The target is a Lar family restriction alleviation protein from the Rhizobium/Agrobacterium group, possibly a single domain of it, with the sequence: MTETLLPCPFCGDKAQIEKWHGGQPDRHMVSCWNTDCDHDPRVIAETRAEAVQKWNRRAMMIVLECGGEAPLVYGLSPVQSLMKDVGGLDKAAQVTFDDIRAANDRIDAARRHLGDLVSRAFPPGKEIRWQYGNYVQRGVVTSLGMTGSINARNSKTGKAVSIYWSQILEVSHDPL

The starting binder is a minibinder of 78 residues: GMSFDEAMDELLDLMNETMLEIEEVAKNGGSIEEMMEVYMAFREIAEKYMEEFDYNEDIRDSVRSFRNMAFQFMRDVQ

Predicted complex (target, then binder):
Amino acid sequence: MTETLLPCPFCGDKAQIEKWHGGQPDRHMVSCWNTDCDHDPRVIAETRAEAVQKWNRRAMMIVLECGGEAPLVYGLSPVQSLMKDVGGLDKAAQVTFDDIRAANDRIDAARRHLGDLVSRAFPPGKEIRWQYGNYVQRGVVTSLGMTGSINARNSKTGKAVSIYWSQILEVSHDPL
Amino acid sequence: GMSFDEAMDELLDLMNETMLEIEEVAKNGGSIEEMMEVYMAFREIAEKYMEEFDYNEDIRDSVRSFRNMAFQFMRDVQ
């Protein structure tokens, strides 16, 4: 039984695992299948299980970056040790767990603010356009979706749709 | 067979339907893995369309655009 590889966290295409022959002993590499992936991510490990686990953990961390546990990069002992060794920094310059928690709370607040702004910018009844690639679609907002998304009715098909704010095209205002 | 314009219309409908399903999973407290499974089901179908039309740039760009948005949504709702 093999563990399932999560899709590439950047492009969403399949991941693949193969033997990596770049050293001794032979290792295992997981990489993105998509040759057009802008990031072309890969991981290498000594065993297949390690490679899969490393890939899935990285993919999960990237997908969850806004809502998951933040890495404790600034709270790790190497950073704190460097600050103490320099000797010129006082205790107020050291990163605490409370500092990291406060930063996470600000991120959460910013996400709520984003949802607020989106809901006010695109109220029910507003005509909107959105685009996937070169294909512009049109519809009328029906209700608020989850944070950052809007529910609408597609004007061409009459079907309900959900659109994330990043795909909504700005509408120019007529001059007076 | 199916014409390119018909395939694009179907694919755009599928993108819109996939987004609704992903949002429904999120609303019901579903995991990132569950949302990713919905996306991957879409991607399997989209891959067949892209293969049929030799990875025509317009299809490929539309799929990439949808993927980028879907992944941003999943990151933002967790």

The site centers on target strands bearing Y132, Y135, M146, S162 and Y164, flanked by lysines K156 and K159. Binder helices 1 and 3 lie across this surface, while helix 2 reaches target P7 and L64. All structures and effects on binding described here are computed, plausible estimates that no measurement confirms. Each design is made from, and compared with, the best so far, called the template.

## Design 1: positions 8 and 71

M8→I alters a helix 1 residue resting on target Y135, and F71→M a helix 3 residue grazing target P9. The pair is predicted to stabilize the complex and becomes the template. The binder settles differently, with I8 still against target Y135 and M71 lacking a steady partner. These contacts do not explain the gain.

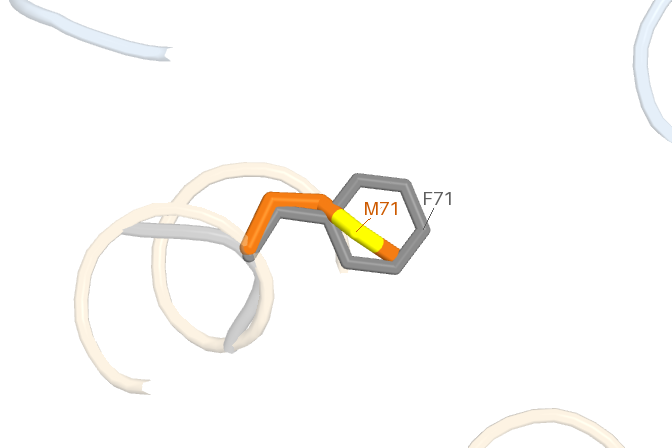
F71→M with the old binder overlaid on the new pose, colored gray for the old side chain, orange for the new and blue for target residues, though none is near enough to draw here. Here and below, any dashes link polar atoms that lie close in one sampled model; the text counts only contacts that most of the models share.

## Design 2: positions 19 and 72

M19→R replaces a methionine lying against target S162 in helix 1, and Q72→E a glutamine against target Y164 in helix 3. The calculation favors this design, and both substitutions are kept. Each retains its old contact and adds a hydrogen bond, R19 to target S149 and E72 to target S166. Pairing charged groups with serine hydroxyls may outweigh losses elsewhere, including the bond from binder S65 to target Q167.

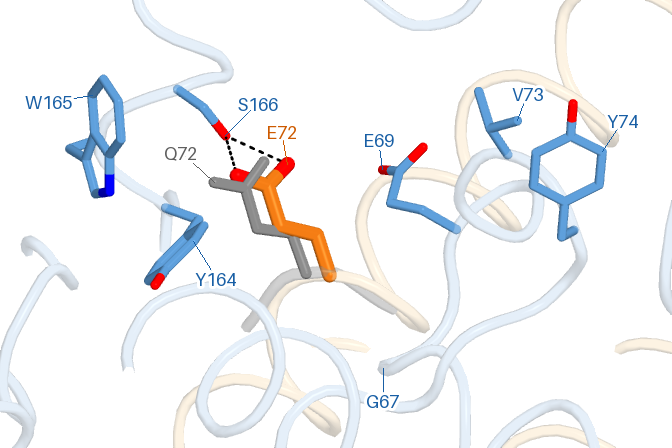
Q72→E amid target residues including Y164, W165 and S166.

## Design 3: positions 62 and 71

In helix 3, S62→F removes a hydroxyl bonded to the backbone of target Y132, and M71→Y replaces a methionine that now contacts target V63. The design ranks far lower and is discarded. F62 meets target Y132 and Y135, and Y71 meets target V63 and G68. However, binder L12 and M15 lose their contacts with those tyrosines, and binder D9 its salt bridge to target K156. The added bulk may crowd out helix 1.

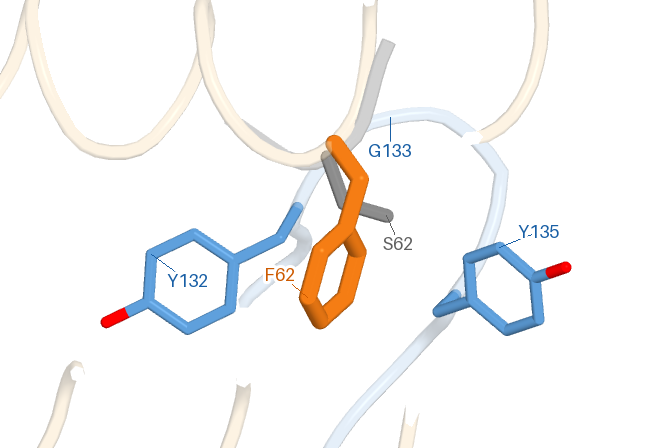
S62→F beside target Y132, G133 and Y135.

## Design 4: positions 15, 16, 23 and 62

M15→I and S62→V alter residues touching target Y132. N16→D changes a hydrogen-bond partner of target Q137, and E23→D shortens a side chain bonded to target S149, S162 and the M146 backbone. Together they are predicted to boost binding, giving a new template.

I15 stays on target Y132, D16 bonds to target N154, and D23 keeps its bond to target S162 and its contact with M146. V62 gives up the serine's backbone bond but touches both target Y132 and Y135. A compact hydrophobic group plausibly suits these rings, although no single substitution can be credited.

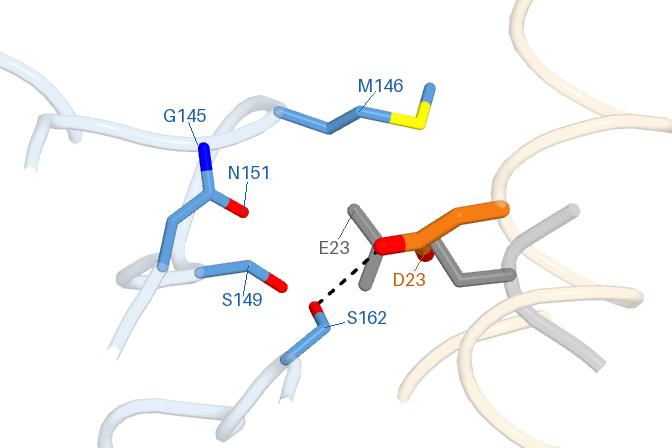
E23→D near target M146, S149 and S162.

## Design 5: positions 8 and 43

I8→E puts a charge where isoleucine meets target Y135, and R43→F changes a helix 2 residue with no lasting target contact. The calculation strongly disfavors the pair, which is dropped. The binder cannot be placed reliably, so its contacts are unknown. A carboxylate may be a poor partner for the ring that both methionine and isoleucine cover.

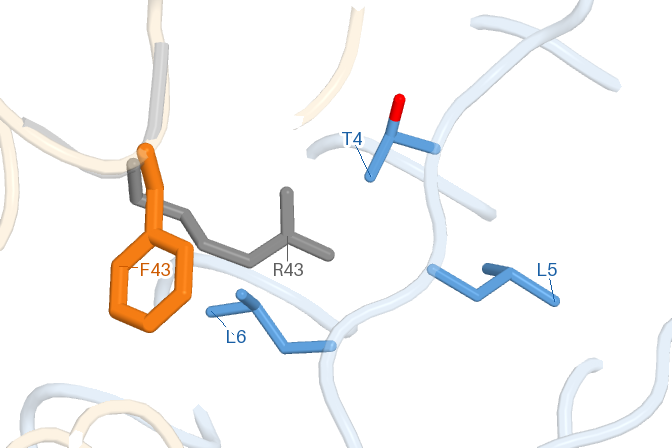
R43→F overlaid on the template's pose, near target T4, L5 and L6.

## Design 6: positions 67 and 75

R67→V and R75→E replace helix 3 arginines, the first brushing target C8 and P9, the second target C66. Binding is predicted to diminish, so the template stands. In the altered pose, V67 has no regular partner and E75 only skims target P78 and R111. Such faint contacts leave the cause unclear.

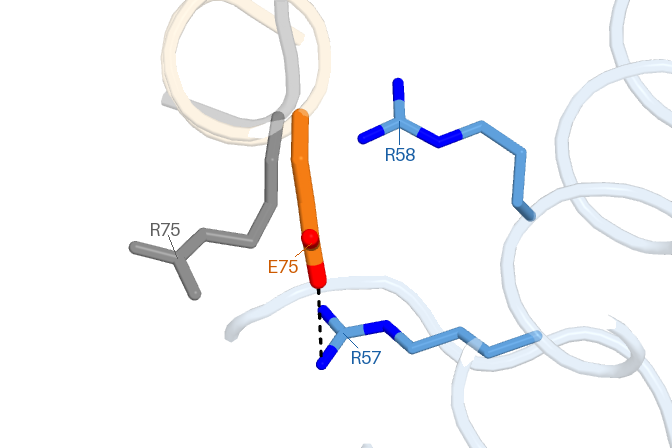
R75→E near target R57 and R58, with the old binder overlaid on the new pose.

## Design 7: positions 33 and 36

E33→D and M36→F alter helix 2, where both residues touch target L64 and the methionine also reaches target M60 and V63. The ranking is essentially unchanged, and neither is adopted. The binder moves, both new residues disengage, and binder I32 also leaves target L64. This helical patch therefore seems to contribute little.

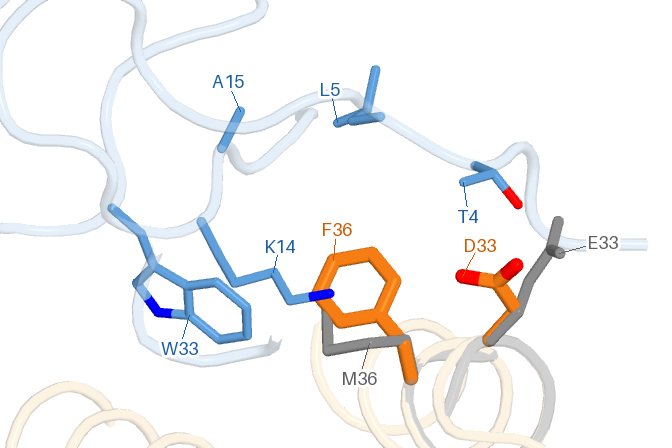
M36→F and E33→D near target L5, K14 and W33, with the old binder overlaid on the new pose.

## Design 8: positions 23, 47, 62 and 74

D23→S shortens the residue contacting target M146 and S162, while V62→Y enlarges the one against target Y132 and Y135. E47→H and M74→L change residues without stable target contacts. The set is predicted to destabilize the complex greatly and is rejected. No trustworthy pose emerges. A ring at binder position 62 recalls design 3 and may be too large, but the other substitutions could contribute.

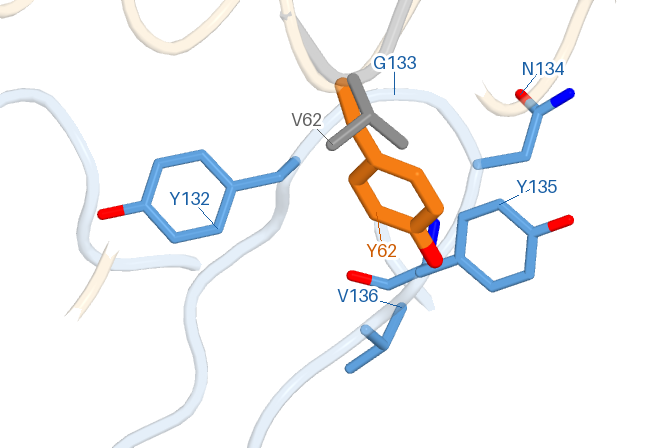
V62→Y overlaid on the template's pose, beside target Y132, N134 and Y135.

## Design 9: positions 43 and 69

R43→M changes a residue free of steady target contact, and M69→Q one lying against target Y164 and Q167. The calculation is indifferent, and the template is retained. M43 stays unengaged, while Q69 preserves both contacts and bonds to target S166. The new bond perhaps only repays the cost of stripping water from an amide.

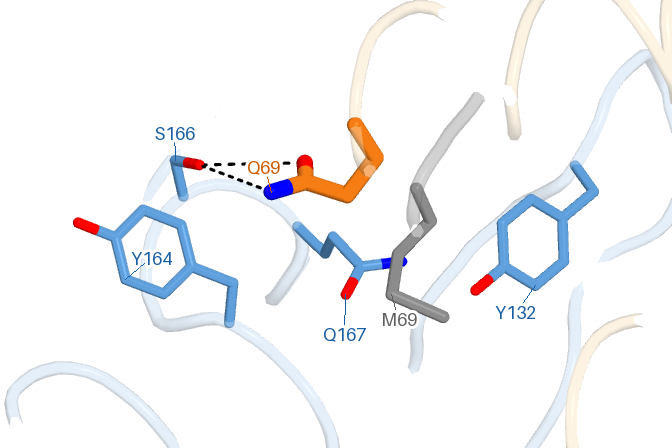
M69→Q among target Y132, Y164, S166 and Q167.

## Design 10: positions 36 and 77

M36→F again replaces the methionine on target M60, V63 and L64, now with V77→I at a residue grazing target M146. Predicted binding stays about level, and the pair is set aside. With the binder repositioned, F36 just brushes target L6, and I77 target R111. As in design 7, the methionine's contacts appear dispensable.

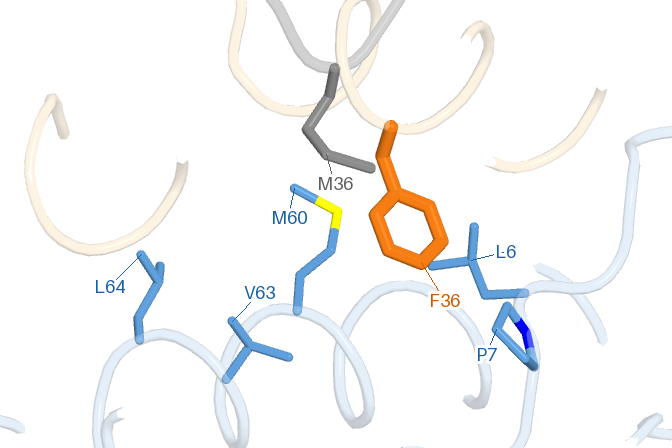
M36→F near target L6, M60, V63 and L64.

## Design 11: positions 19 and 23

R19→I and D23→L put hydrophobic side chains in helix 1, where arginine bonds to target S149 and S162, and aspartate to target S162. This design ranks far below the template and is abandoned. Its placement is too uncertain to assign contacts. Neither new side chain can hydrogen-bond, which would presumably leave the target's serines covered but unsatisfied.

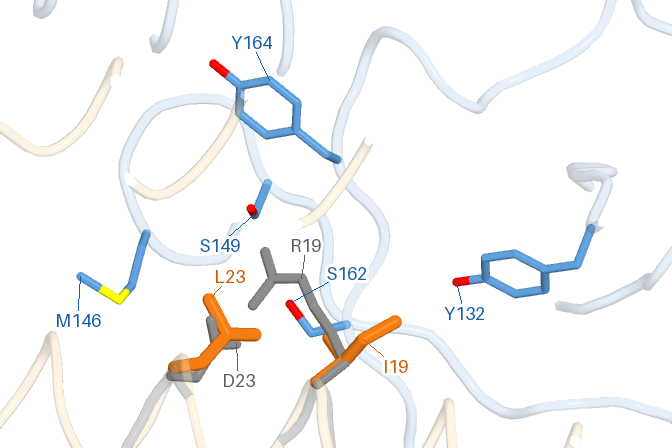
R19→I and D23→L overlaid on the template's pose, near target M146, S149 and S162.

## Design 12: positions 33 and 66

E33→I changes a helix 2 contact with target L64, and F66→Q removes a helix 3 ring lying on target Y132. A large loss of binding is predicted, and neither is kept. Both new residues lack lasting contacts, and in the changed pose binder R19 leaves target S149 and S162. Since design 7 tolerates losing the contact at position 33, the missing ring is the likelier cause.

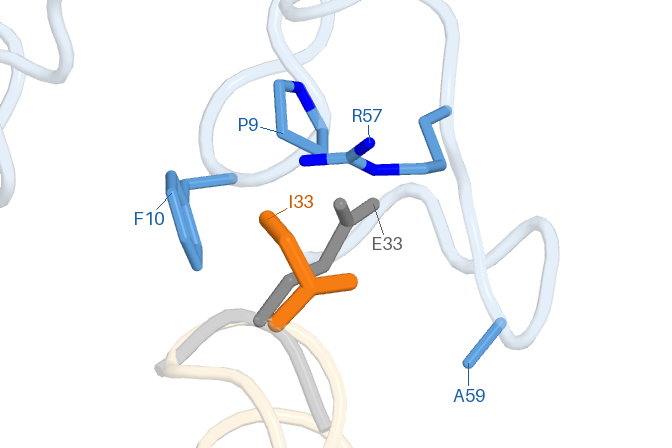
E33→I near target P9, F10 and R57, with the old binder overlaid on the new pose.

## Design 13: positions 4 and 66

F66→Q again removes the ring on target Y132, here with F4→L at a helix 1 residue that skims target Y135. The pair is heavily disfavored and discarded. Neither replacement engages the target. As in design 12, binder D16 bonds to target Y132 and binder R19 loses its serine partners. The repetition suggests that F66 holds the tyrosine in a way that supports helix 1's hydrogen bonds.

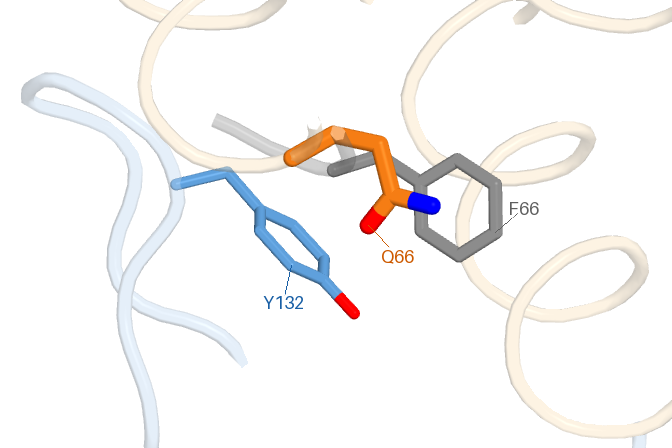
F66→Q beside target Y132.

## Design 14: positions 8, 19, 73 and 76

I8→V trims the residue on target Y135, and R19→E reverses the charge facing target S149 and S162. F73→Y and D76→Y alter neighbors of target Y164, to which the aspartate hydrogen-bonds. The complex is predicted to be much less stable, so the template remains.

The binder shifts, and E19 bonds to target Y132 and Q167 instead. V8 stays on target Y135, and Y73 and Y76 on target Y164. However, the bond from position 76 to that tyrosine disappears, as does the one from binder D23 to target S162. This disrupted polar network may account for the decline.

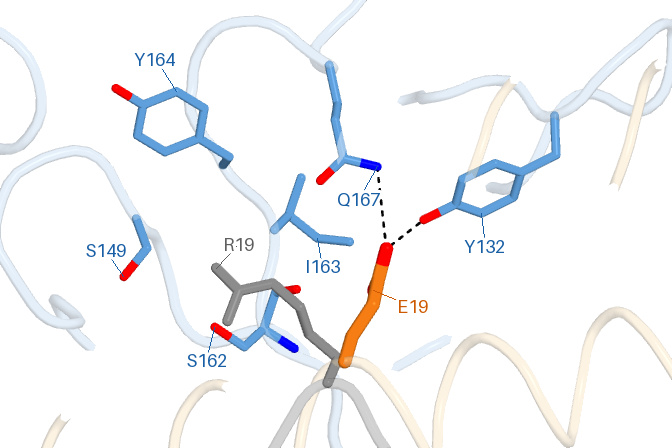
R19→E among target Y132, S149, S162 and Q167.

## Design 15: positions 19 and 60

R19→Y replaces the arginine bonded to target S149 and S162, while R60→Q alters a helix 3 residue with no persistent contact in the template. The ranking falls sharply, and both are dropped. Q60 remains unengaged. Y19 bonds to target S149 and lies against S162 and I163, but no longer bonds to S162. A rigid phenol probably cannot bridge the serines as a flexible arginine does.

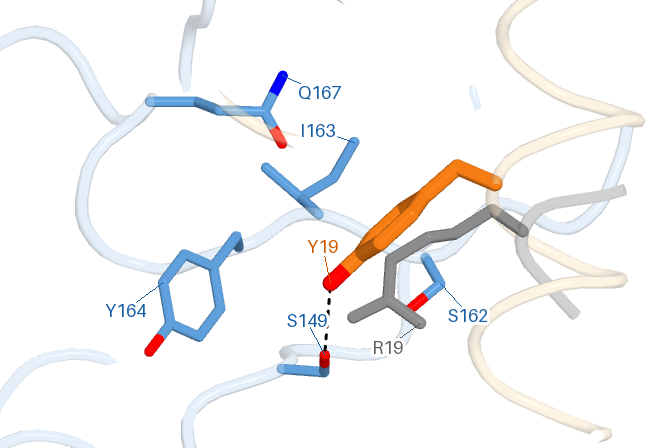
R19→Y near target S149, S162 and I163.

## Design 16: positions 51, 62, 64 and 66

V62→A shrinks the residue on target Y132 and Y135, and F66→Y adds a hydroxyl to the ring on target Y132. E51→D and R64→K change residues lacking regular target contacts. The calculation strongly disfavors the combination, which is not retained. It yields no dependable binding arrangement. Poorer hydrophobic packing around target Y132 is a plausible but unproven cause.

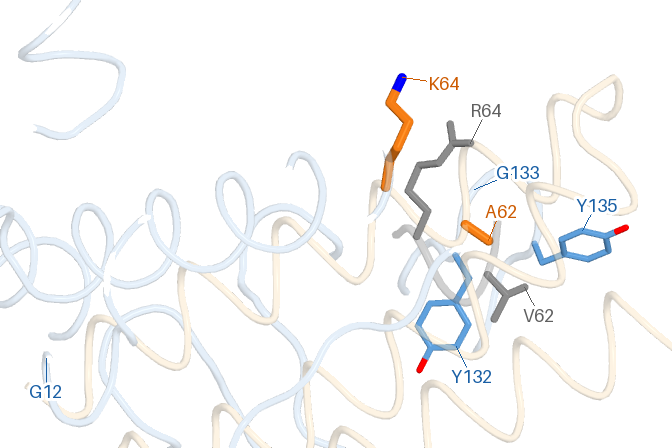
V62→A and R64→K near target G12, Y132 and Y135.

## Design 17: positions 9, 33, 58 and 72

D9→E lengthens the salt-bridge partner of target K156, and E33→K reverses a charge beside target L64. D58→N alters a residue bonded to target N134, and E72→D shortens one bonded to target S166. The design ranks lower, leaving the template in place.

E9 and N58 preserve their interactions, but D72 touches target Y164 without reaching S166. In the shifted pose, K33 pairs with target D40 yet approaches the like-charged target R42, and binder D16 loses target N154. The repulsion or the lost bonds could be responsible.

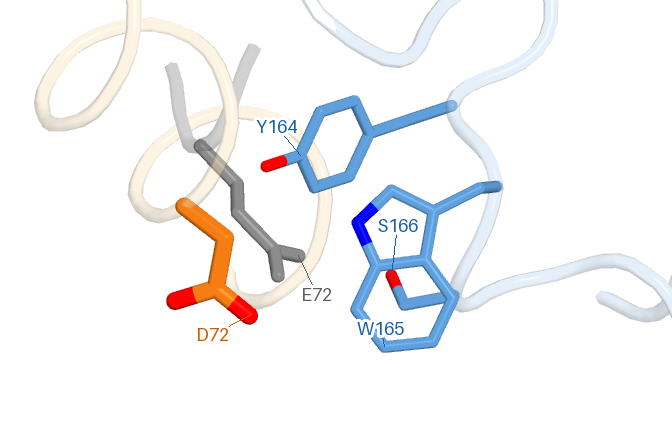
E72→D beside target Y164, W165 and S166.

## What the target favors

The best overall is design 4, which ranks far above the starting binder and has a confidently predicted interface. It carries M8→I, M15→I, N16→D, M19→R, E23→D, S62→V, F71→M and Q72→E.

Its sequence is: GMSFDEAIDELLDLIDETRLEIDEVAKNGGSIEEMMEVYMAFREIAEKYMEEFDYNEDIRDVVRSFRNMAMEFMRDVQ

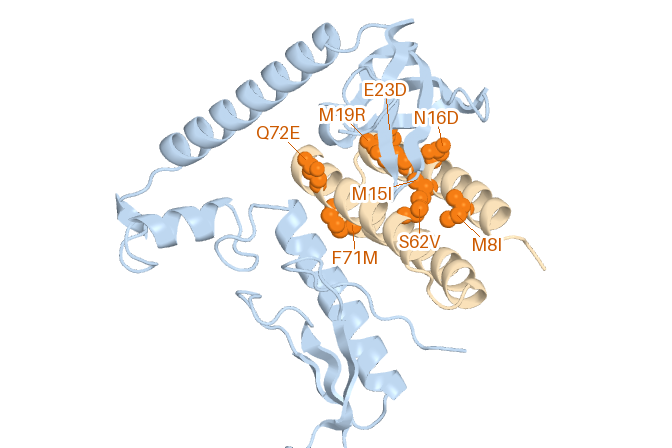
The whole final complex, with the target pale blue, the binder pale orange and side chains that differ from the start as orange spheres.

Because substitutions always come in groups, preferences at single positions are inferences. The predictions favor hydrophobic cover for target Y132 and Y135, supplied by binder I8, L12, I15, V62 and F66. Position 62 appears to suit a compact branched side chain, and position 66 phenylalanine.

Beside this patch, the predictions favor polar partners of suitable reach: binder R19 for target S149 and S162, D23 for target S162, and E72 for target S166. Binder D9 and D16 add bonds to target K156 and N154, while binder M69, F73 and D76 surround target Y164. Helix 2's contacts near target L64 seem less important.

The calculations argue against designs with a charge at binder position 8, a ring or alanine at 62, glutamine or tyrosine at 66, or replacements at 19 and 23 that give up the hydrogen bonds to the target's serines.